Our target is a bacterial cytidine deaminase: MTDFDKQALLDAASAARGSAYAPYSKFRVGAALLARDGRVFLGANVENAAYGSTICAERVALPAAVVAGARDFVALAVVGDGDGPVTPCGACRQVLFEFCPQLIVLAGGADGSSRRYLLGADLLPDGFGPIRLNEGQ

Our starting binder is a nanobody, numbered sequentially along its chain: EVQLVESGGGVVQPGGSLRLSCAASGFTFRIRVMYWYRQAAGIERELIAIIIDPGITYYVDSVKGRFTISRDNSENTMYLQMNSLRAEDTGLYYCATLALIGESIKAVWGQGTLVTVSS

The predicted pose of the binder on its target:
């Protein structure tokens, strides 16, 4: 289990939140995805007038990391505008689960609050991923 | 070895300007998120600015519009341009990044550079 500076990662997610495109909801979310080699990949939500085409902050950060060659992740910080922690949506949980079922998720709010989760154990119990796909063979 | 060295602090009157530098070594500078923090006496360190690359920056409200963070990847150096300085900007200014040290990913700090704003 990798030790890491949680506040620095939350700070990076909060910084990324400032880059969000959220004219419809007015609710900005930033994400910071930490790879084991120490690289940090940032994302912010990019809304669309067709609301179903909106891309969450986590789904901006993860593909950027994959395209940069990162596959081994330690933690994700997600910081939203409102008071209290913001957790990933279900689609983002599944996308993250594909790569790291043991991902540490730090959910933060604009008020400085945060809560720690384990992706597989806390946010997507009995999740479907490459291991379960292979078990069906 | 990951090292960060701040410089450029000094004494300045209110309304004045200073430019801080953070020289980095021992890691691939251009791909790292870089931070400026400050610490006034008796207060915990506070984030003031973050830069990811030359075009992506974040500032806390208390410095927005007065401070500008920038970086020169060819010189492995980050900068903080501080304008319209106020007495409450007095403190020790640190640069930081996240680095892999052994099996841990830790914040690495410089020793800080002192900024004093007084008449």
């Amino acid at each position: 289990m990798t030790d890491f500076d949680k506040q620095a990662l939350l700070d990076a997610a909060s910084a990324a939140r400032g880059s969000a495109y959220a004219p419809y909801s007015k609710f900005r979310v930033g994400a910071a995805l930490l790879a084991r080699d120490g690289r940090v990949f940032l994302g912010a939500n990019v809304e669309n007038a067709a609301y179903g085409s909106t891309i969450c902050a986590e789904r901006v950060a993860l593909p950027a990391a994959v395209v940069a060659g990162a596959r081994d992740f330690v933690a994700l910080a997600v910081v939203g505008d409102g008071d209290g922690p913001v957790t990933p949506c279900g689609a983002c949980r599944q996308v993250l689960f594909e790569f790291c079922p043991q991902l540490i998720v730090l959910a933060g709010g604009a008020d400085g609050s945060s809560r720690r989760y384990l992706l597989g154990a806390d946010l997507l119990p009995d999740g479907f991923g490459p291991i379960r796909l292979n078990e069906g063979q | 070895e990951v090292q960060l060295v701040e410089s450029g602090g000094g004494v300045v009157q209110p309304g004045g300007s200073l430019r801080l530098s953070c020289a980095a070594s021992g890691f691939t500078f251009r791909i790292r998120v870089m931070y400026w923090y400050r610490q006034a006496a008796g207060i915990e360190r506070e984030l003031i600015a973050i830069i990811i690359d030359p075009g992506i920056t974040y500032y806390v409200d208390s410095v927005k519009g007065r401070f500008t963070i920038s970086r020169d990847n060819s010189e492995n150096t980050m900068y903080l341009q501080m304008n319209s300085l106020r007495a409450e900007d007095t403190g020790l200014y640190y640069c930081a990044t996240l680095a892999l040290i052994g099996e841990s990913i830790k914040a690495v700090w410089g020793q800080g550079t002192l900024v004093t704003v007084s008449s």

Let's look at the site. The target offers a helical stretch rich in alanine (A8, A12, A15, A16), strands carrying L34, V40 and L42, and loops at T2 to D5 and at R36 and D37. The binder's CDR1 lies against target residues D37 to V40, while CDR2 covers A12, A15 and L42. CDR3 runs along the target's N-terminal loop, and the binder's framework Y37 hydrogen-bonds to target D11.

Every structure and binding effect I describe is a computed prediction, not an experimental finding. Each mutant is made from, and compared with, the best design so far, which I call the template.

## Mutant 1: L98T+E103M

L98T+E103M appears highly detrimental to predicted binding. In the template's CDR3, L98 rests on target A8, while E103 only grazes T2 and D3. The mutant cannot be placed on the target reliably, so I have no new contacts to explain the drop and cannot blame either edit alone. We keep the starting template.

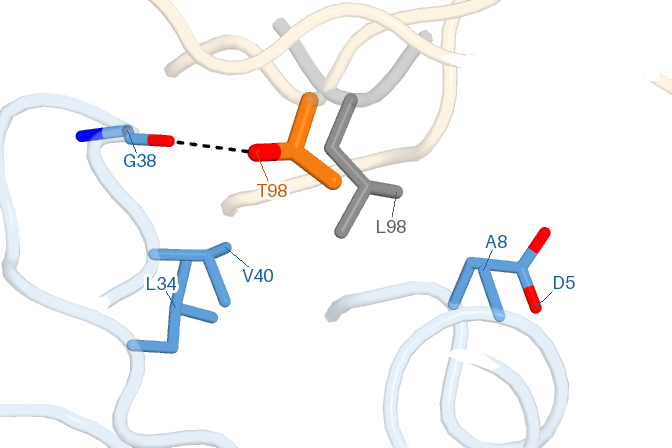
L98T near target D5, A8 and V40, with the old side chain gray, the new one orange and target residues blue. In every panel, a dashed line is a polar contact in that particular model; the text follows the consensus of the predictions, so the two can differ.

## Mutant 2: Y58H

My guess, from the prediction, is that Y58H leaves binding about unchanged. This CDR2 tyrosine leans on target A15, which the smaller histidine hardly reaches. That contact seems to count for little here, and the template stays.

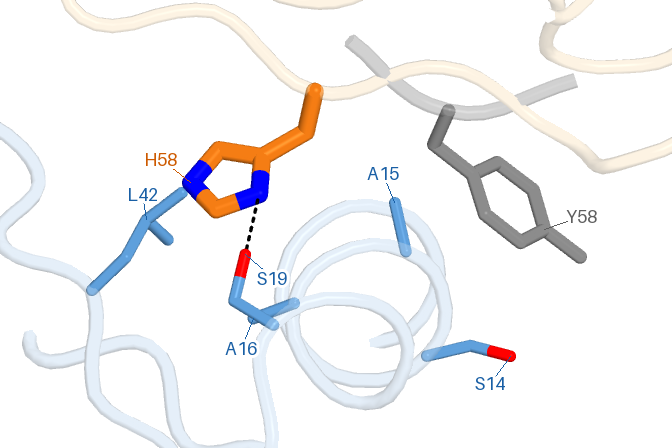
Y58H beside target A15, A16, S19 and L42.

## Mutant 3: I105H+A107T

If the binder undergoes I105H+A107T, its complex is expected to form about as readily. In CDR3, I105 nestles among target T2, F4, L34 and R36 and makes backbone hydrogen bonds with D3 and D5. Histidine instead contacts L34, R36 and V74 and bonds to the R36 backbone. Binder A107 sits against target D5, whereas threonine only brushes D5 and A8.

Elsewhere, binder L98 gains target L9, while binder I50 and S104 lose their packing against A15 and D3. Gains and losses may cancel, and neither edit is kept.

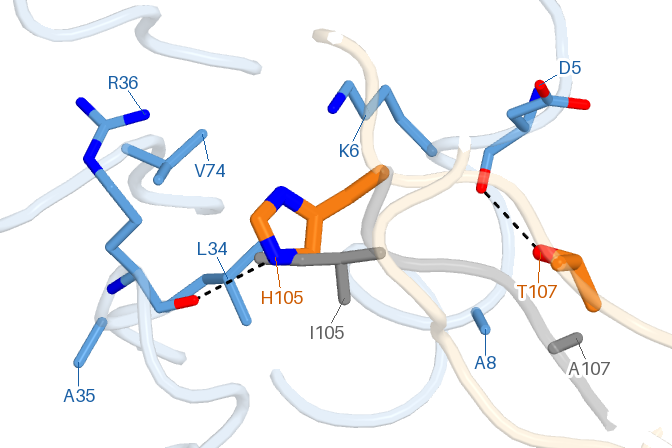
I105H+A107T among target D5, A8, L34, R36 and V74.

## Mutant 4: A107M

As a result of A107M, predicted affinity toward the target is gained. Alanine lies against target D5, while the longer methionine reaches A8 on the helix. A flexible, nonpolar side chain suits that methyl group, and covering it plausibly explains the gain. This becomes our template.

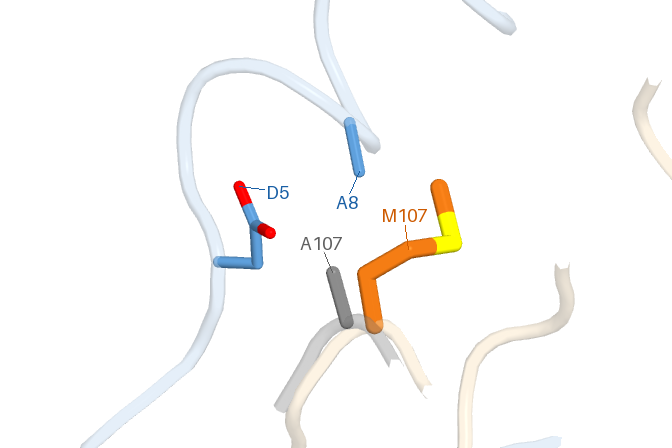
A107M next to target D5 and A8.

## Mutant 5: L100Y

With L100Y introduced, the binder's modelled affinity rises. This CDR3 leucine only skims target R36 and D37, but tyrosine hydrogen-bonds to the R36 backbone, which a leucine side chain cannot do. Target D3 also gains a hydrogen bond from binder S104 and a salt bridge from K106, although binder I105 loses its packing against R36. The new polar contacts probably outweigh that loss, and we carry Y100 forward.

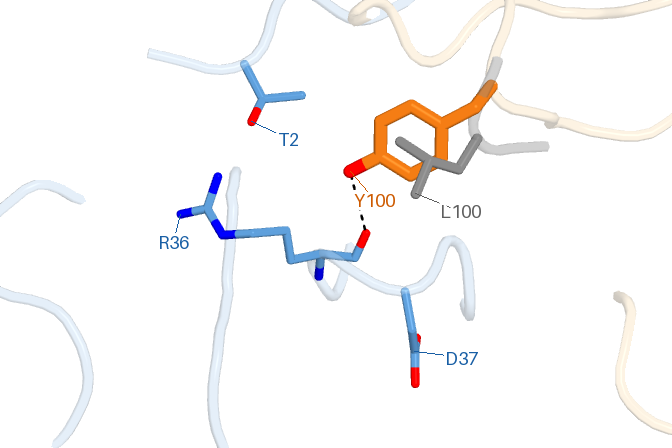
L100Y beside target T2, R36 and D37.

## Mutant 6: I52T+Y58H

I52T+Y58H appears beneficial to predicted binding. In CDR2, threonine keeps isoleucine's contact with target L42. Binder Y58 by now lies against target A16, S19 and L42; histidine retains A16 and L42 and hydrogen-bonds to S19.

It is tempting to credit that bond, but remember that Y58H alone is neutral on the starting template. The gain could come from T52, the pairing or the changed background. Both edits enter the template.

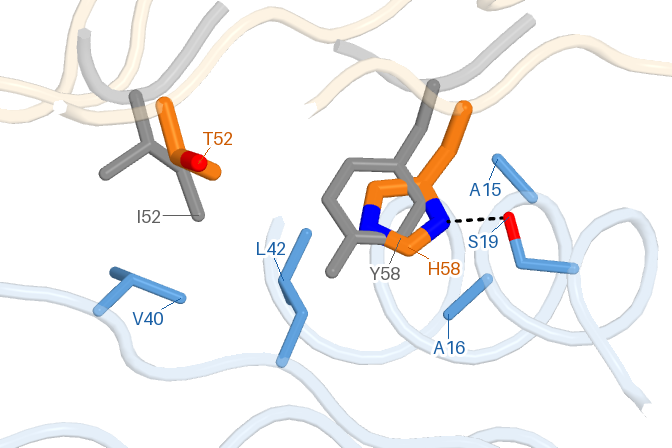
I52T+Y58H facing target A16, S19 and L42.

## Mutant 7: T57A

I expect that T57A leaves binding essentially unchanged. Threonine and alanine alike scarcely reach target S19, so this CDR2 position seems peripheral. Binder Y37 adds packing against target D11 without evident benefit, and we keep T57.

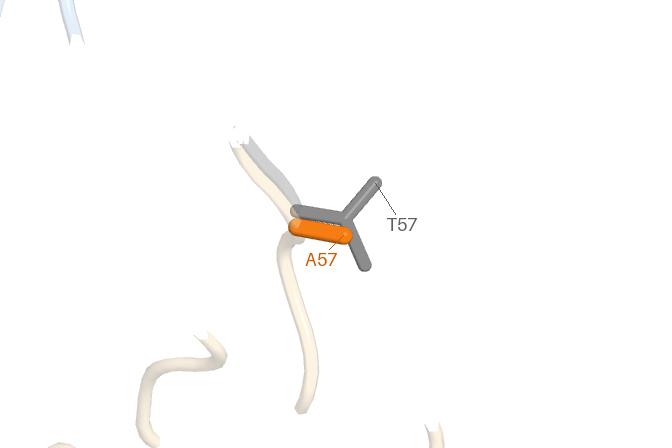
T57A, with no target residue close enough to be drawn.

## Mutant 8: T52V

If the binder undergoes T52V, the complex is predicted to form about as readily. Valine replaces threonine's hydroxyl with a methyl, and contact with target L42 loosens, while binder L47 picks up target A15. The hydroxyl looks dispensable, but the template stays as it is.

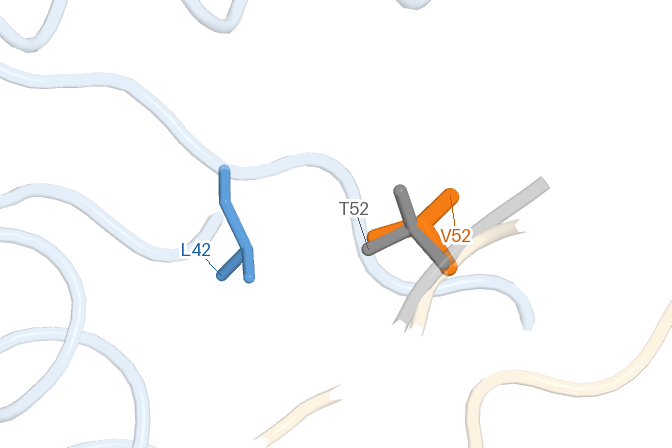
T52V next to target L42.

## Mutant 9: V33F

As a result of V33F, computed affinity is lost. In CDR1, valine touches target V40, while phenylalanine reaches A12 and L42 too. Binder Y35 gains a hydrogen bond to the target's A8 backbone, and binder Y37 and L98 gain packing. So the contacts don't explain the loss; perhaps the ring is too bulky to fit without strain. We keep V33.

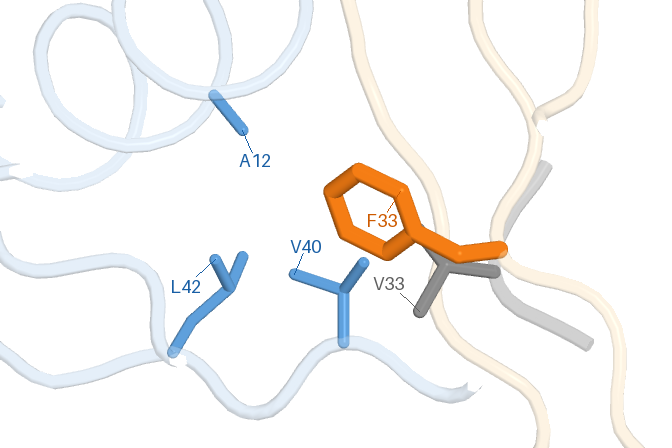
V33F against target A12, V40 and L42.

## Mutant 10: H58S+I105K

With H58S+I105K introduced, predicted affinity falls sharply. In the template, H58 engages target A16, S19 and L42, and I105 engages T2, F4 and L34. The mutant has no trustworthy placement. Serine may be too short, or lysine's charge may be unwelcome beside F4 and L34, but we cannot separate the two. Neither is kept.

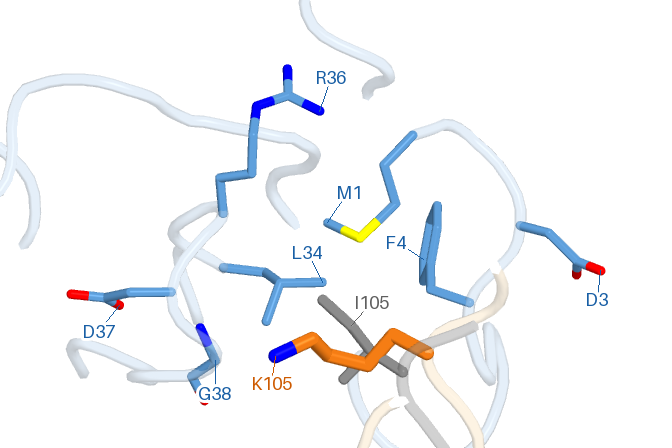
I105K near target D3, F4, L34 and R36.

## Mutant 11: R32M

R32M appears inconsequential for modelled binding. The CDR1 arginine hydrogen-bonds to the backbone of target G38, and methionine rests against that glycine instead. Packing seems able to stand in for the bond, with no need for a positive charge. The template is unchanged.

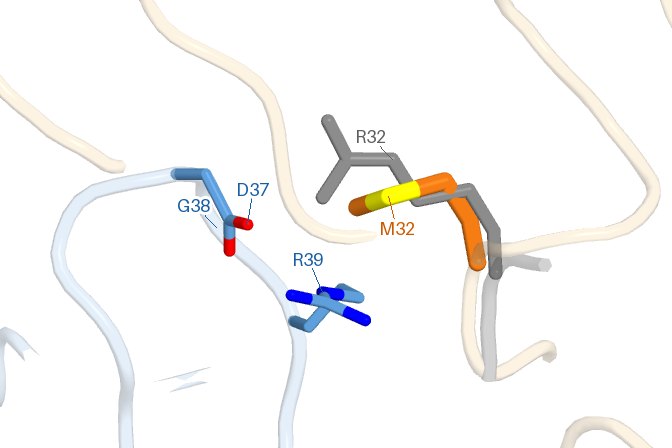
R32M beside target D37, G38 and R39.

## Mutant 12: H58W

My reading of the prediction is that H58W weakens binding greatly. Tryptophan contacts target A15 and A16 and bonds to the A15 backbone, but gives up histidine's contacts with S19 and L42. The losses spread: binder Y37 loses its hydrogen bond to target D11, I50 its contact with A15, and D61 its salt bridge with R28. I infer that the double ring shifts this whole face of the binder. We keep H58.

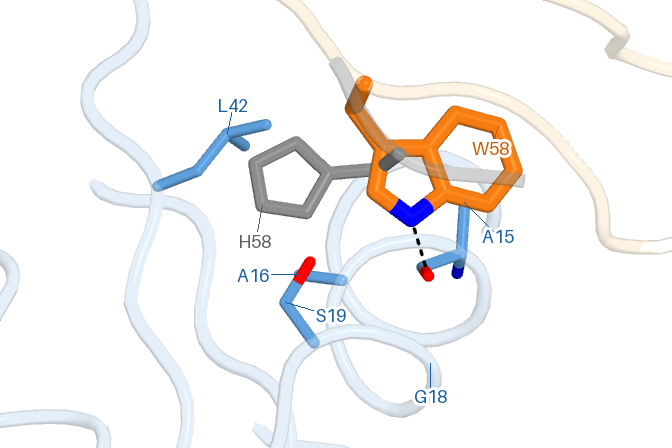
H58W among target A15, A16, S19 and L42.

## Mutant 13: Y35N+I50R

If the binder undergoes Y35N+I50R, its complex is expected to form far less readily. In this template, Y35 only grazes target A12 and V40, whereas I50 covers A12, A15 and L42. No reliable arrangement emerges for the mutant. A long, charged arginine would probably suit that nonpolar patch badly, though losing the tyrosine may matter too. We drop both edits.

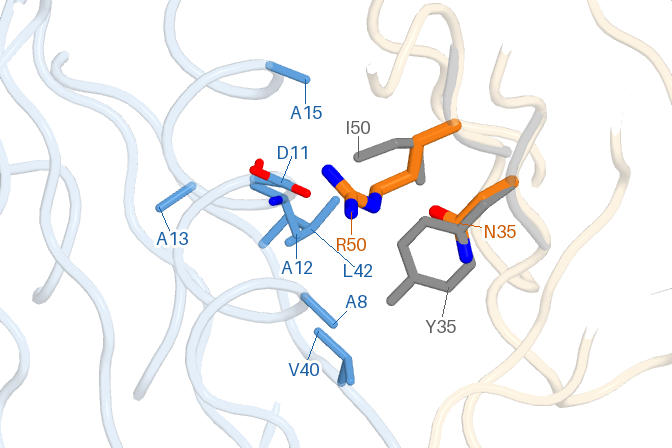
Y35N+I50R laid onto the template's pose, near target A12, A15, V40 and L42.

## Mutant 14: R32Y+M107A

As a result of R32Y+M107A, a great deal of predicted affinity is lost. Tyrosine trades arginine's bond to the target's G38 backbone for one to the D37 backbone and lies against G38 and R39, while binder I31 also gains R39. Alanine at 107 makes a backbone hydrogen bond to target D5 but gives up methionine's contact with A8. Since A107M helps on its own, I suspect the reversal. The template stays.

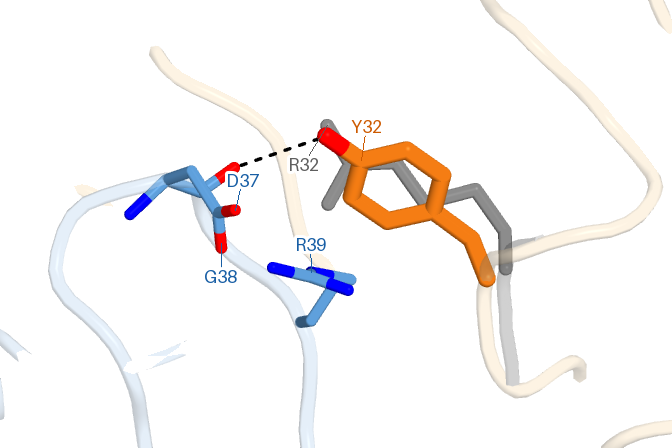
R32Y beside target D37, G38 and R39.

## Mutant 15: I50S+Y100R

With I50S+Y100R introduced, computed affinity falls steeply. Where isoleucine covers target A12, A15 and L42, the small, polar serine hardly reaches L42. Arginine loses tyrosine's bond to the target's R36 backbone and merely skims R36 and D37. New packing by binder I31, Y35 and L47 apparently cannot compensate. Either edit could be responsible, and neither is kept.

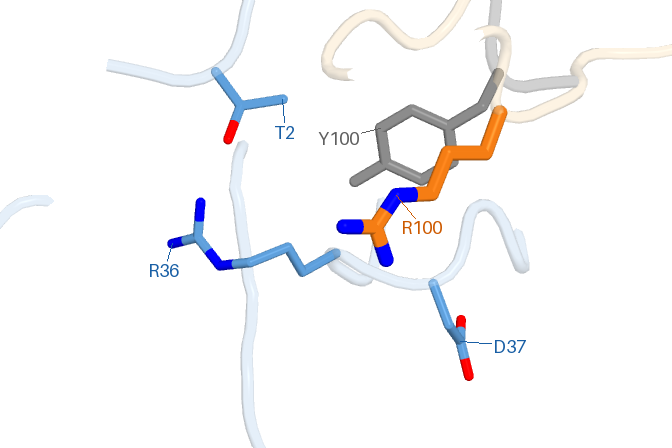
Y100R near target T2, R36 and D37.

## Mutant 16: Y35I+I105K

Y35I+I105K appears severely detrimental to predicted binding. Binder Y35 has only glancing contact with target A12 and V40, while I105 holds the N-terminal loop and L34. The mutant's placement is too uncertain to give contacts. Both mutants containing I105K fare badly, but so do both that replace Y35, so the cause remains open. We keep the template.

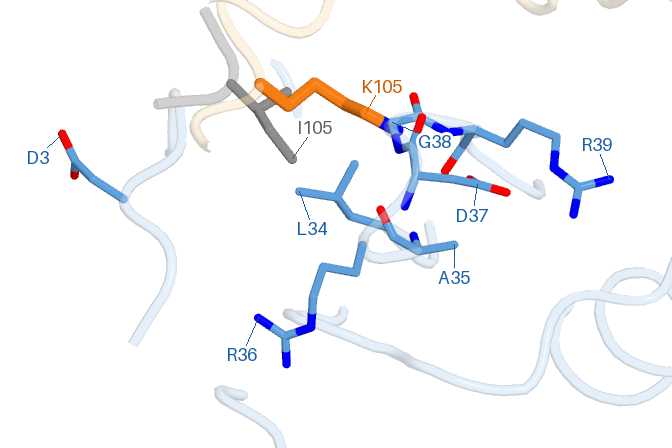
I105K laid onto the template's pose, near target D3, L34 and R36.

## Mutant 17: R32Y+V33A

My guess, following the prediction, is that R32Y+V33A strengthens binding. Tyrosine again swaps the bond to the target's G38 backbone for one to the D37 backbone and rests on G38 and R39; a glycine leaves room for a flat ring. Alanine nearly lets go of target V40, which valine contacts. The smaller neighbour may help tyrosine settle, but neither edit is tested alone. Both enter the template.

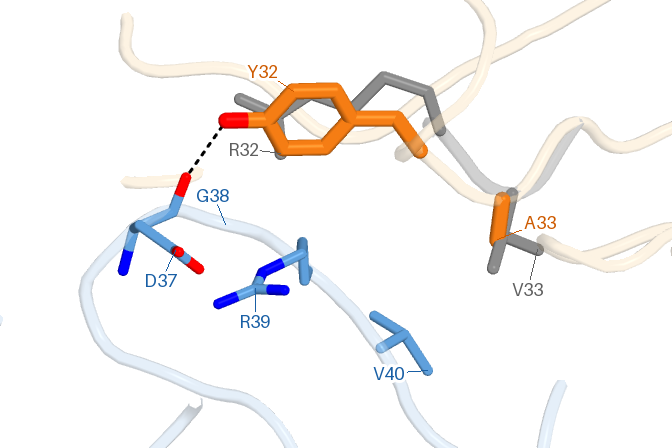
R32Y+V33A facing target D37, G38, R39 and V40.

## What this target wants

The best design overall carries R32Y+V33A+I52T+Y58H+L100Y+A107M and is predicted to bind far better than the start, with a confidently modelled interface.

Here is its sequence: EVQLVESGGGVVQPGGSLRLSCAASGFTFRIYAMYWYRQAAGIERELIAIITDPGITHYVDSVKGRFTISRDNSENTMYLQMNSLRAEDTGLYYCATLAYIGESIKMVWGQGTLVTVSS

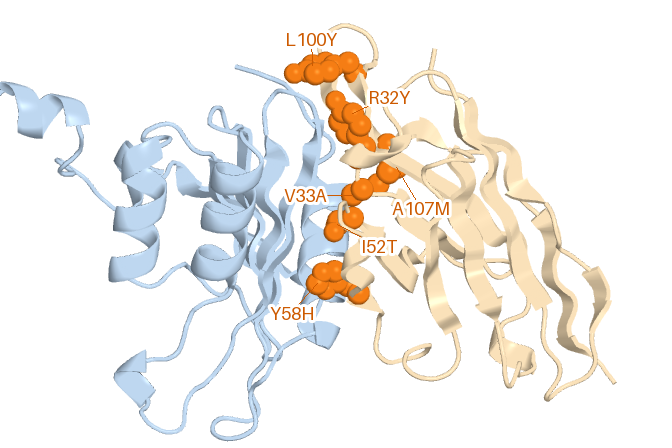
The whole final complex, with the target pale blue, the binder pale orange and side chains that differ from the start as orange spheres.

So what do the predictions favor? Over the target's A12, A15 and L42, they favor a nonpolar side chain such as binder I50, with a compact threonine or valine at 52. Histidine at 58 suits the neighbouring edge, where it can both pack and hydrogen-bond to target S19. The binder's framework adds polar contacts: Y37 to D11, D61 to R28 and K64 to the G18 backbone.

Around target R36 to R39, they favor tyrosines at binder positions 32 and 100, each bonding to the target's backbone. Along the N-terminal loop, binder S104 and I105 carry the interface, although histidine at 105 is tolerated alongside T107. Methionine is preferred to alanine at 107, even though it is not among the final design's main contacts.

The predictions argue against phenylalanine at binder position 33 and tryptophan at 58. Less certainly, because these edits come in pairs, they argue against polar or charged residues at 50, arginine at 100, lysine at 105, replacing Y35, and L98T+E103M. They favor side chains that fit the available space over those that simply touch more of the target.